# Substitutions in a minibinder against a VOC domain-containing protein

The target was a VOC domain-containing protein from Rhodospirillales.

Target sequence: MMRIGFLPSDFNPMILMLGEAEDCRALGGVLRQFARDGRDVALRDLGFCRAAGVDMVLTAAPGPAGVHPSGDHRFIWRVPPDLAAQFADRLDDLAEPGRVAGSEALDCDTADGIAVKVSRGEYTDDFLRAD

Starting binder sequence: GDVEEAEEFLSRFTPKERKRILEAAAKEFGTDDIEEIKRRLAVMIRKLGPDKFLFEIQRYSFRKAMEEAAQ

Backbone model:
Amino acid sequence: MMRIGFLPSDFNPMILMLGEAEDCRALGGVLRQFARDGRDVALRDLGFCRAAGVDMVLTAAPGPAGVHPSGDHRFIWRVPPDLAAQFADRLDDLAEPGRVAGSEALDCDTADGIAVKVSRGEYTDDFLRAD
Amino acid sequence: GDVEEAEEFLSRFTPKERKRILEAAAKEFGTDDIEEIKRRLAVMIRKLGPDKFLFEIQRYSFRKAMEEAAQ
Repeated sequence: MMRIGFLPSDFNPMILMLGEAEDCRALGGVLRQFARDGRDVALRDLGFCRAAGVDMVLTAAPGPAGVHPSGDHRFIWRVPPDLAAQFADRLDDLAEPGRVAGSEALDCDTADGIAVKVSRGEYTDDFLRAD
Repeated sequence: GDVEEAEEFLSRFTPKERKRILEAAAKEFGTDDIEEIKRRLAVMIRKLGPDKFLFEIQRYSFRKAMEEAAQ
């Protein structure tokens, strides 16, 4: 199960995704398919994701790249297709059988965007709690 | 030393995250001296432990971590 939360840090806001190797592979597959077809993906609709406090939509729609707020607990994740394929490759690397812990940034290299990190074994679920 | 300890802690972060942490520290410490920033970061990390320090800065703020370290 990929658990997703928003960490509201006043200088480094972040979408944090915590999972196991199979979750990383599943998200990589979603990103790879998105790179092919450009169809929006609501992360809360993915059967392997638990994101009850975060409503995020992956999209190729025009606009600033990266994660941006779009409403109360709502986020838009704009990812160019070629970068989405690169993100999928990073998630496959994170899922390697010999790797016990680590993280990958899925940032679109924007200065003002919300950071995105997928991690294995580095964070506790306490980081994901809503205050 | 302190600078090396801070660099070890920072090594787990992306370049973007490192920049944001160091900028927040510079603002809160009132200095742009990188070695001084890293020395003071190491003291805070040592006082709180690396996990608690990370939790405070990532859930709340750099100032929250400073307040916790000052107790």

All structures and outcomes here were computed predictions, with nothing measured in a laboratory.

## Candidate 1: R20H+I57A

Binder Arg20, on helix 2, lay against target Phe11 and Asn12 and hydrogen-bonded to Asn12 and the backbone of Ala111 and Gly113. Binder Ile57, on helix 4, touched target Phe11 and bonded through its backbone to Ser9.

The predicted effect was a decrease in binding, so the starting design remained the parent. His20 kept only target Asn12, Ala57 retained its partners, and binder Arg59 lost target Phe127. Either shorter side chain could have loosened the fit.

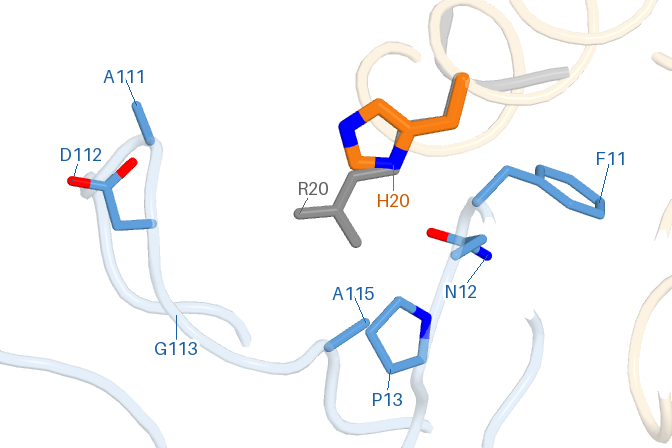
R20H is shown with the old side chain gray, the new one orange and target residues, including Phe11, Asn12, Ala111 and Gly113, blue. Here and below, any dashes link polar atoms that lie close in one sampled model; the text counts only contacts that most of the models share.

## Candidate 2: S61G

Binder Ser61, in the loop between helices 4 and 5, rested against target Asp10.

Following S61G, the modelled complex was about equally stable, and the parent was kept. Gly61 only grazed target Phe11, and binder Tyr60 lost its backbone bond to target Asp10, while binder Gln58 gained target Phe127. The gains and losses may have cancelled.

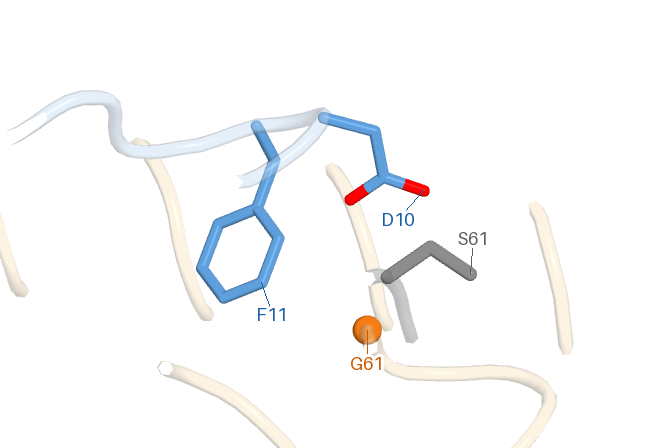
S61G is shown beside target Asp10 and Phe11.

## Candidate 3: K16E+I21V+L54V

On binder helix 2, Lys16 bonded to the backbone of target Thr110, and Ile21 touched target Phe11. On helix 4, Leu54 leaned on target Tyr123 and Phe127.

Predicted affinity fell sharply, and the candidate was dropped. No reliable binding arrangement emerged, leaving no contacts to explain the loss. Charge reversal and trimmed hydrophobic side chains were both plausible causes.

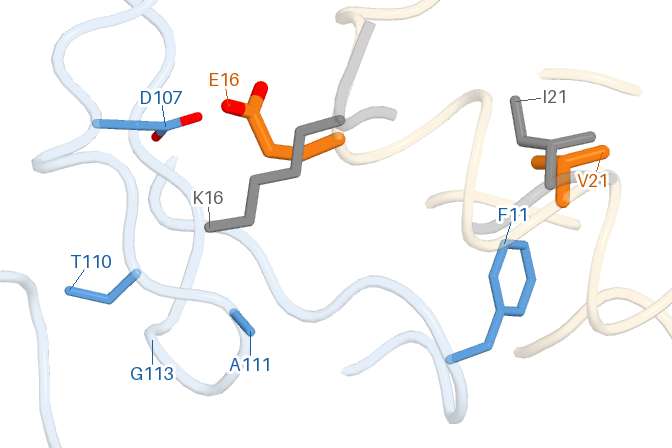
K16E and I21V are overlaid on the parent's pose near target Phe11, Asp107 and Thr110.

## Candidate 4: R59Q

Binder Arg59, on helix 4, lay against target Phe127, bonded to the backbone of Phe127 and Arg129, and formed a salt bridge with Asp131.

One would expect R59Q to bind about as tightly as the parent, which stayed in place. Of those contacts, Gln59 kept only the Phe127 backbone bond. Since a neutral amide can still donate hydrogen bonds, the charge appeared dispensable in this background.

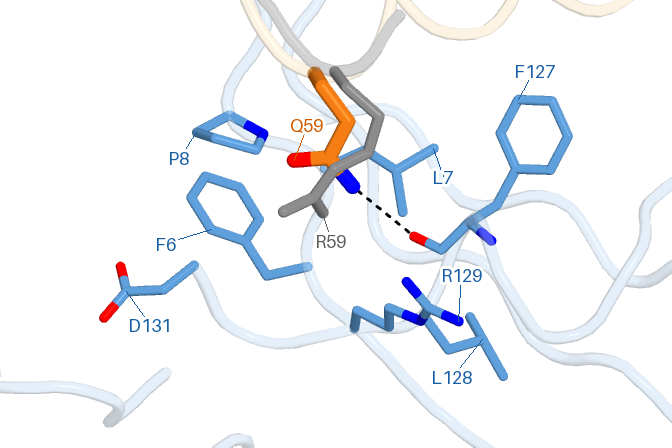
R59Q is shown with target Phe127, Arg129 and Asp131.

## Candidate 5: R12Q

Binder Arg12, on helix 1, made only glancing contact with target Glu122.

The computed change was toward weaker binding, and R12Q was set aside. Gln12 had no persistent target contact, while binder Gln58 lost target Met14 and binder Arg59 lost target Phe127. Long-range attraction to the acidic target may have mattered, though the local contact hardly explained the result.

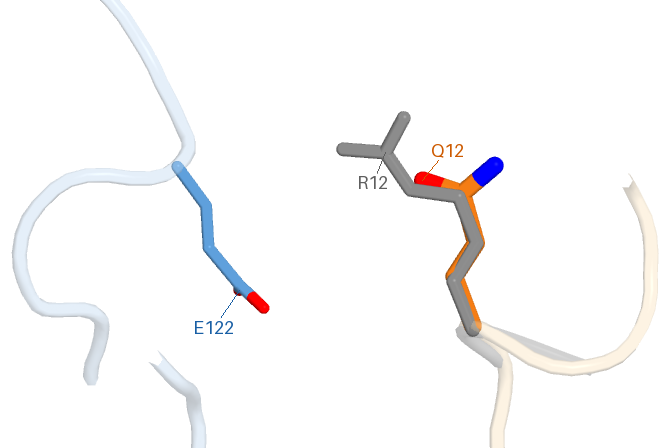
R12Q is shown near target Glu122.

## Candidate 6: R20K

Binder Arg20 spanned two stretches of the target, from Phe11 and Asn12 to the backbone of Ala111 and Gly113.

With R20K, the complex was predicted to be more stable, and this became the parent. Lys20 kept the packing against target Phe11 and Asn12 and the Asn12 hydrogen bond. The backbone bonds disappeared, as did that from binder Lys16 to target Thr110. Lost contacts do not explain a gain, but perhaps lysine's compact tip suited the site better than a broad guanidinium.

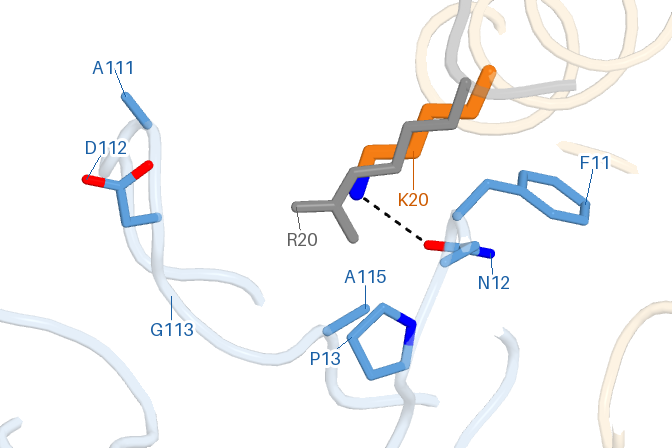
R20K is shown with target Phe11, Asn12, Ala111 and Gly113.

## Candidate 7: A24G+Q58M

Binder Ala24, on helix 2, touched target Phe11. Binder Gln58, on helix 4, contacted target Leu7 and Met14, hydrogen-bonded to Asn12 and paired backbones with Ser9.

Predicted affinity increased, and both substitutions were carried forward. Met58 kept the Ser9 bond and settled among target Leu7, Tyr123 and Phe127. Gly24 scarcely reached target Phe11, which gained packing from binder Phe62 and lost it from binder Lys20. Flexible, nonpolar methionine plausibly suited its hydrophobic surroundings better than an amide, although neither substitution was tested alone.

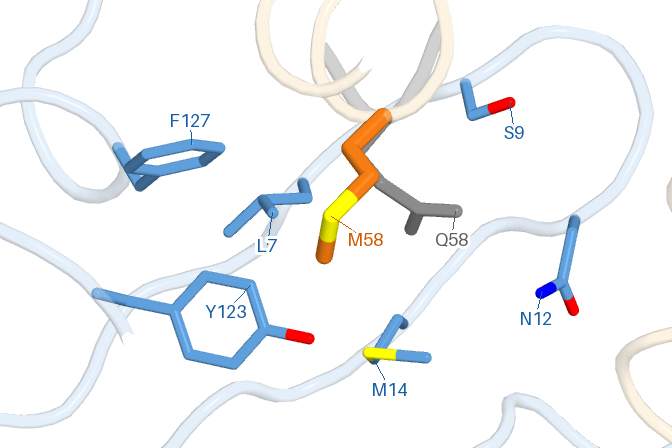
Q58M is shown among target Leu7, Ser9, Asn12, Met14, Tyr123 and Phe127.

## Candidate 8: K16H+S61G+F62L

Binder Lys16 now formed a salt bridge with target Asp107. Binder Ser61 touched target Asp10, and Phe62, on binder helix 5, met target Phe11.

This candidate would be expected to bind more weakly than the parent, and was not kept. His16 had no lasting partner, Gly61 only skimmed the target, and Leu62 traded Phe11 packing for a backbone bond to Asp10. Losing the salt bridge or the aromatic pairing could have been responsible.

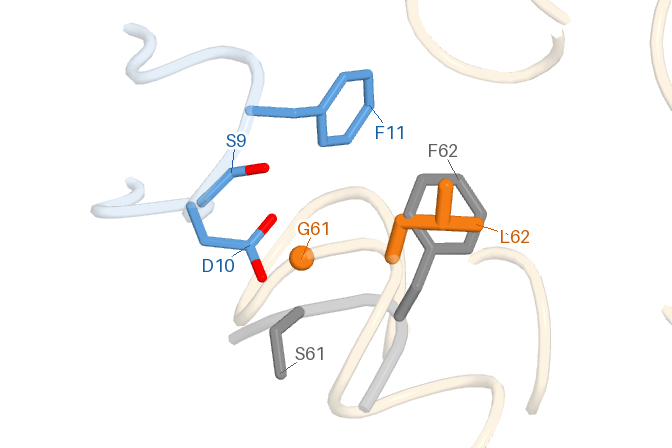
F62L and S61G are shown beside target Ser9, Asp10 and Phe11.

## Candidate 9: R59L+Y60F+F62Y

Binder Arg59 bonded to the backbone of target Phe6, Phe127 and Arg129. Its helix 4 neighbor Tyr60 paired backbones with target Asp10, and binder Phe62 touched target Phe11.

The prediction was a large decrease in binding, so the parent stood. The candidate could not be placed with confidence. Leucine cannot make arginine's side-chain hydrogen bonds, a likely cost, but the aromatic substitutions could also have contributed.

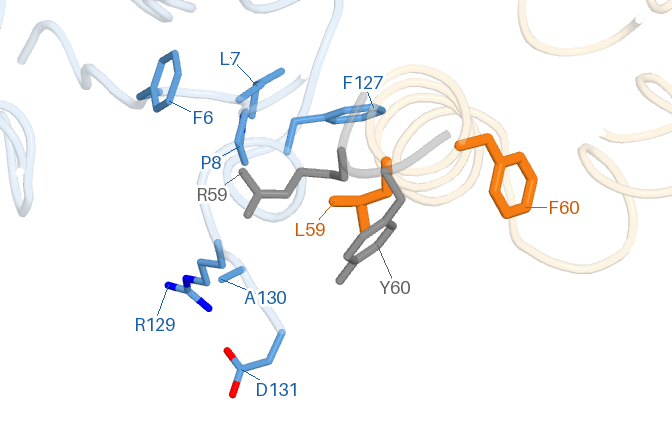
R59L and Y60F are shown with target Phe6, Phe127, Arg129 and Asp131.

## Candidate 10: I21R+Y60K

Binder Ile21 only brushed target Phe11 in this parent, while binder Tyr60 held its backbone bond to target Asp10.

After I21R+Y60K, the modelled complex was far less stable, and the pair was discarded. Arg21 lay against target Asn12, and Lys60 lacked the Asp10 bond. Binder Ile57 also lost target Phe11, and binder Met58 its bond to target Ser9. A long, charged residue at 21 may have disturbed the seating of this target loop.

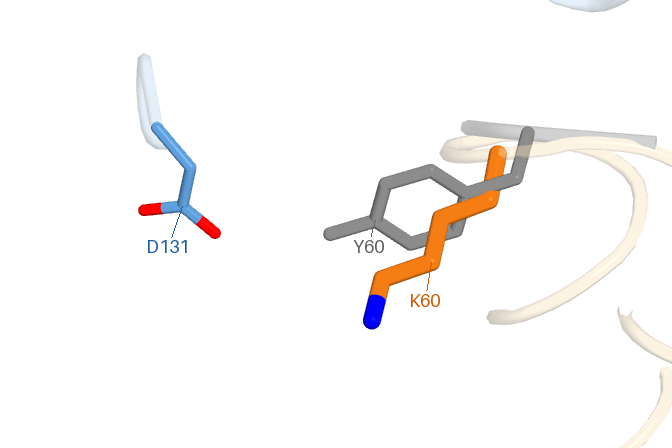
Y60K is shown near target Asp131.

## Candidate 11: I21R+F55L

Binder Ile21 sat at the edge of target Phe11, and Phe55, on binder helix 4, rested on target Asp126 and Phe127.

Computed affinity dropped steeply, leaving the parent unchanged. There was no trustworthy pose to inspect. Arg21 again came under suspicion, though removing the ring at 55 might have been costly too.

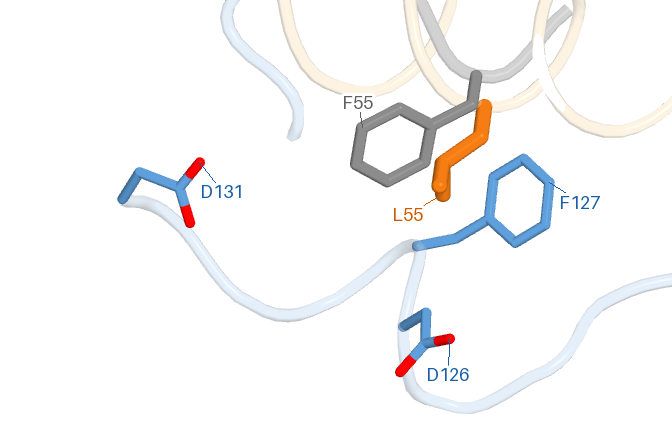
F55L is shown with target Asp126, Phe127 and Asp131.

## Candidate 12: K20R+G24S+Y60F

Binder Lys20 touched and hydrogen-bonded to target Asn12, Gly24 grazed target Phe11, and Tyr60 paired backbones with target Asp10.

One would expect much weaker binding than the parent's, and the candidate was rejected. Yet Arg20 and Ser24 both packed against target Phe11, and the Asn12 and Asp10 bonds survived. The contacts did not explain the loss, although restoring arginine undid an earlier predicted gain.

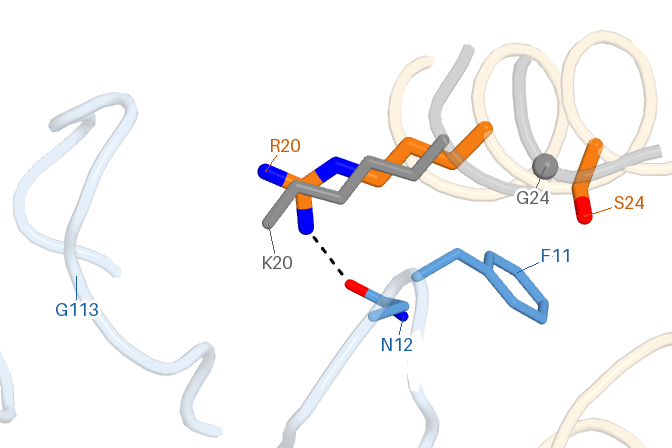
K20R and G24S are shown with target Phe11, Asn12 and Gly113.

## Candidate 13: E23R+Y60K+S61G

Binder Glu23, on helix 2, had no regular target partner. Binder Tyr60 and Ser61 met target Asp10, by a backbone bond and by packing, respectively.

The predicted change was an increase in binding, and all three substitutions entered the parent. Arg23 made no steady contact and Gly61 only light ones, but Lys60 kept the Asp10 bond and reached the backbone of target Asp131. Binder Arg59 gained a salt bridge to Asp131 and took over from Met58 in pairing with target Ser9.

Added positive charge may have suited this acidic surface, with glycine letting the loop adjust, even though binder Glu28 came near the like-charged target Asp10. Y60K and S61G had each appeared in losing combinations, so context probably mattered.

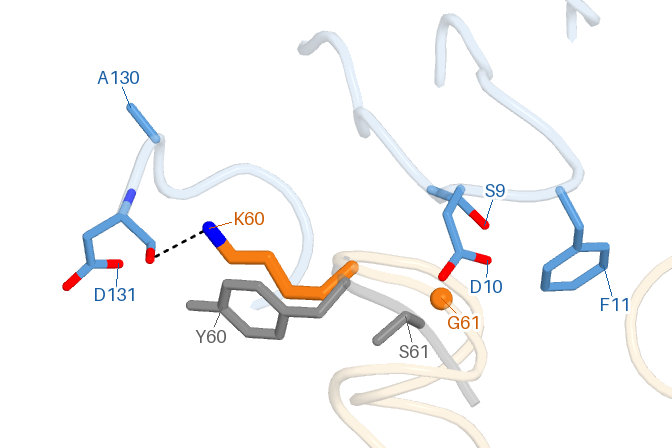
Y60K and S61G are shown with target Ser9, Asp10, Phe11, Ala130 and Asp131.

## Candidate 14: K20I+L54M+K60E

Binder Lys20 bonded to target Asn12, Leu54 lightly touched target Tyr123 and Phe127, and Lys60 bonded to the backbone of target Asp10 and Asp131.

With these substitutions, the predicted complex was much less stable, and none was kept. No dependable pose was found. Isoleucine cannot supply lysine's hydrogen bond, and Glu60 would probably be repelled by the target's aspartates.

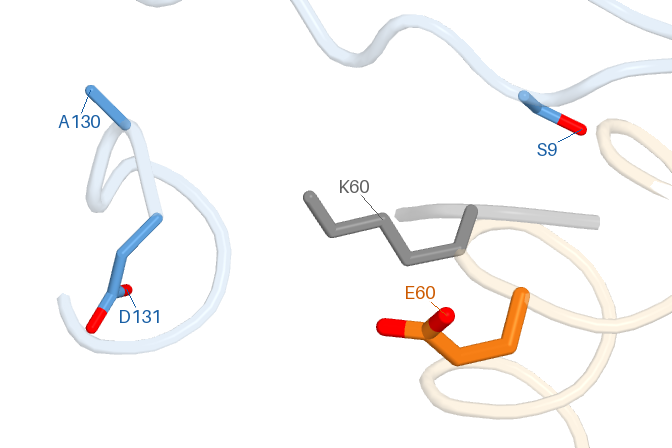
K60E is overlaid on the parent's pose near target Ser9, Ala130 and Asp131.

## Candidate 15: I57V

Binder Ile57 pressed against target Phe11, with its backbone bonded to target Ser9.

Predicted affinity decreased greatly, so isoleucine stayed. Val57 retained both contacts, and binder Lys20 even gained packing against Phe11, so the contacts gave no explanation. Valine is one carbon smaller and may have filled the space beside the ring less completely, consistent with the decline when I57A accompanied R20H.

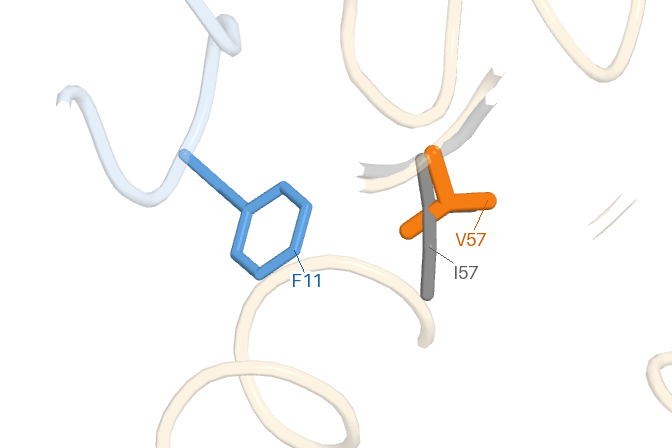
I57V is shown beside target Phe11.

## Candidate 16: K20R+K47N+F55Y

Binder Lys20 engaged target Asn12, Lys47 on helix 3 had no consistent target contact, and Phe55 lay on target Asp126 and Phe127.

This candidate would be expected to bind far more weakly, and the parent was retained. Arg20 held target Asn12 and Asn47 remained unengaged, but Tyr55 lost target Asp126, and binder Arg59 and Lys60 both lost their bonds to target Asp131. The added hydroxyl, the reduced positive charge or the return of arginine could each have contributed.

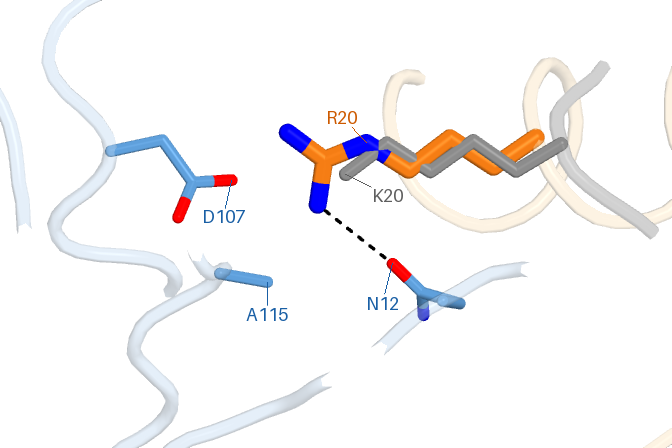
K20R is shown with target Asn12, Asp107 and Ala115.

## Candidate 17: K20Q+L54D+K60Q

Binder Lys20 bonded to target Asn12, Leu54 bordered target Tyr123 and Phe127, and Lys60 linked the backbones of target Asp10 and Asp131.

The computed effect was a large loss of binding, and the candidate was abandoned. Its placement was too uncertain to assign contacts. Removing two lysines and putting a carboxylate beside aromatic rings probably suited neither the target's acidic residues nor its hydrophobic patch.

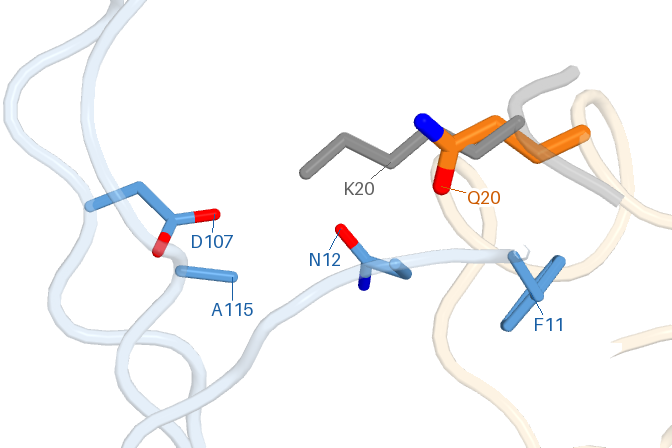
K20Q is shown with target Phe11, Asn12, Asp107 and Ala115.

## Candidate 18: K16M+E17K

On binder helix 2, Lys16 just reached target Asp109, while Glu17 formed a salt bridge with target Lys117.

Following K16M+E17K, the modelled complex was far less stable, and the parent stayed. No convincing pose emerged. Turning a salt bridge into a meeting of two lysines was the likeliest cause, though K16M could not be excluded.

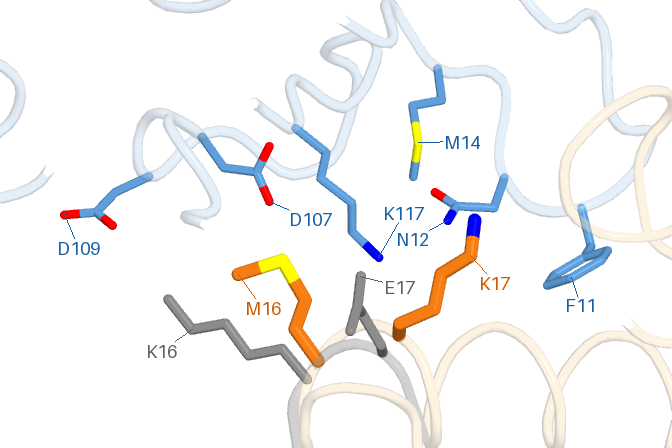
E17K and K16M are overlaid on the parent's pose near target Asp107, Asp109 and Lys117.

## Candidate 19: L54M+F62P

Binder Leu54 skirted target Tyr123 and Phe127. Binder Phe62 packed against target Phe11 and bonded through its backbone to Asp10.

Predicted affinity was greatly reduced, and the pair was not adopted. The binding geometry was unresolved. Proline lacks both an aromatic ring and a backbone amide hydrogen, so it may have removed both interactions, but L54M was never tested alone.

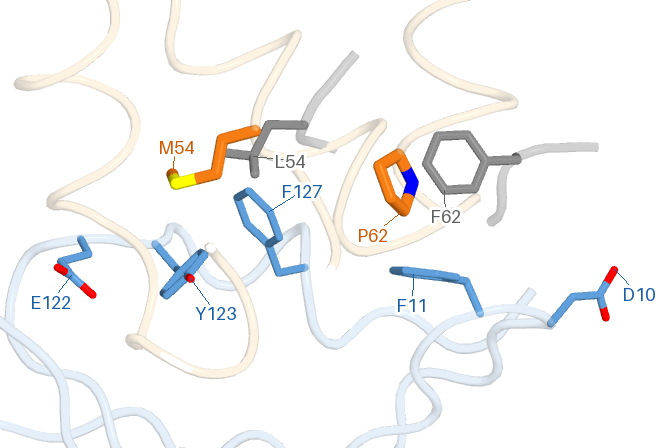
L54M and F62P are shown with target Asp10, Phe11, Tyr123 and Phe127.

## The best design and what the predictions favored

Candidate 13 was the best design, carrying R20K+E23R+A24G+Q58M+Y60K+S61G. Its predicted binding was far better than the starting design's, and its interface was modelled with confidence.

Final binder sequence: GDVEEAEEFLSRFTPKERKKILRGAAKEFGTDDIEEIKRRLAVMIRKLGPDKFLFEIMRKGFRKAMEEAAQ

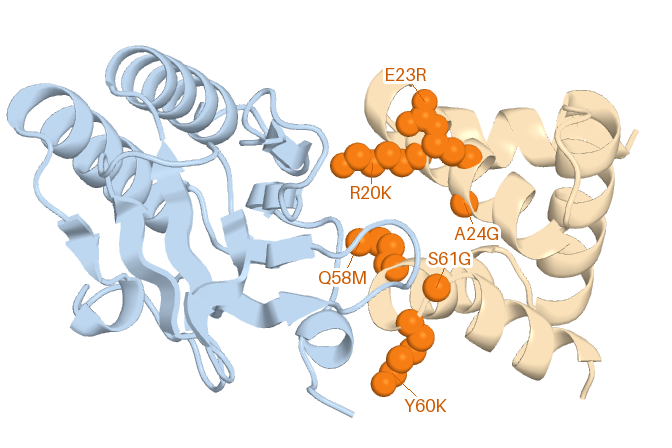
The final complex is shown with the target pale blue, the binder pale orange and side chains that differ from the start as orange spheres.

The predictions favored a binder that gripped the target loop from Ser9 to Asn12. Backbone groups at binder positions 57, 59, 60, 62 and 63 bonded to target Ser9 or Asp10, while binder Ile21, Ile57 and Phe62 surrounded target Phe11. Single substitutions gave the clearest preferences: isoleucine over valine at 57, and lysine over arginine at 20, facing target Asn12.

Beside that loop, the favored design set nonpolar Met58 against target Leu7, Tyr123 and Phe127, and aromatic Phe55 against target Asp126 and Phe127. Complementary charges completed it, with binder Glu17 facing target Lys117 and binder Arg59 and Lys60 facing target Asp131, although glutamine was tolerated at 59 in the starting background.

The predictions argued against shrinking binder Ile57 or exchanging the peripheral Arg12 for glutamine. Less certainly, because these came only in combinations, they disfavored arginine at 21, lysine at 17, acidic residues at 16, 54 or 60, leucine at 59, and replacing either phenylalanine at 55 or 62.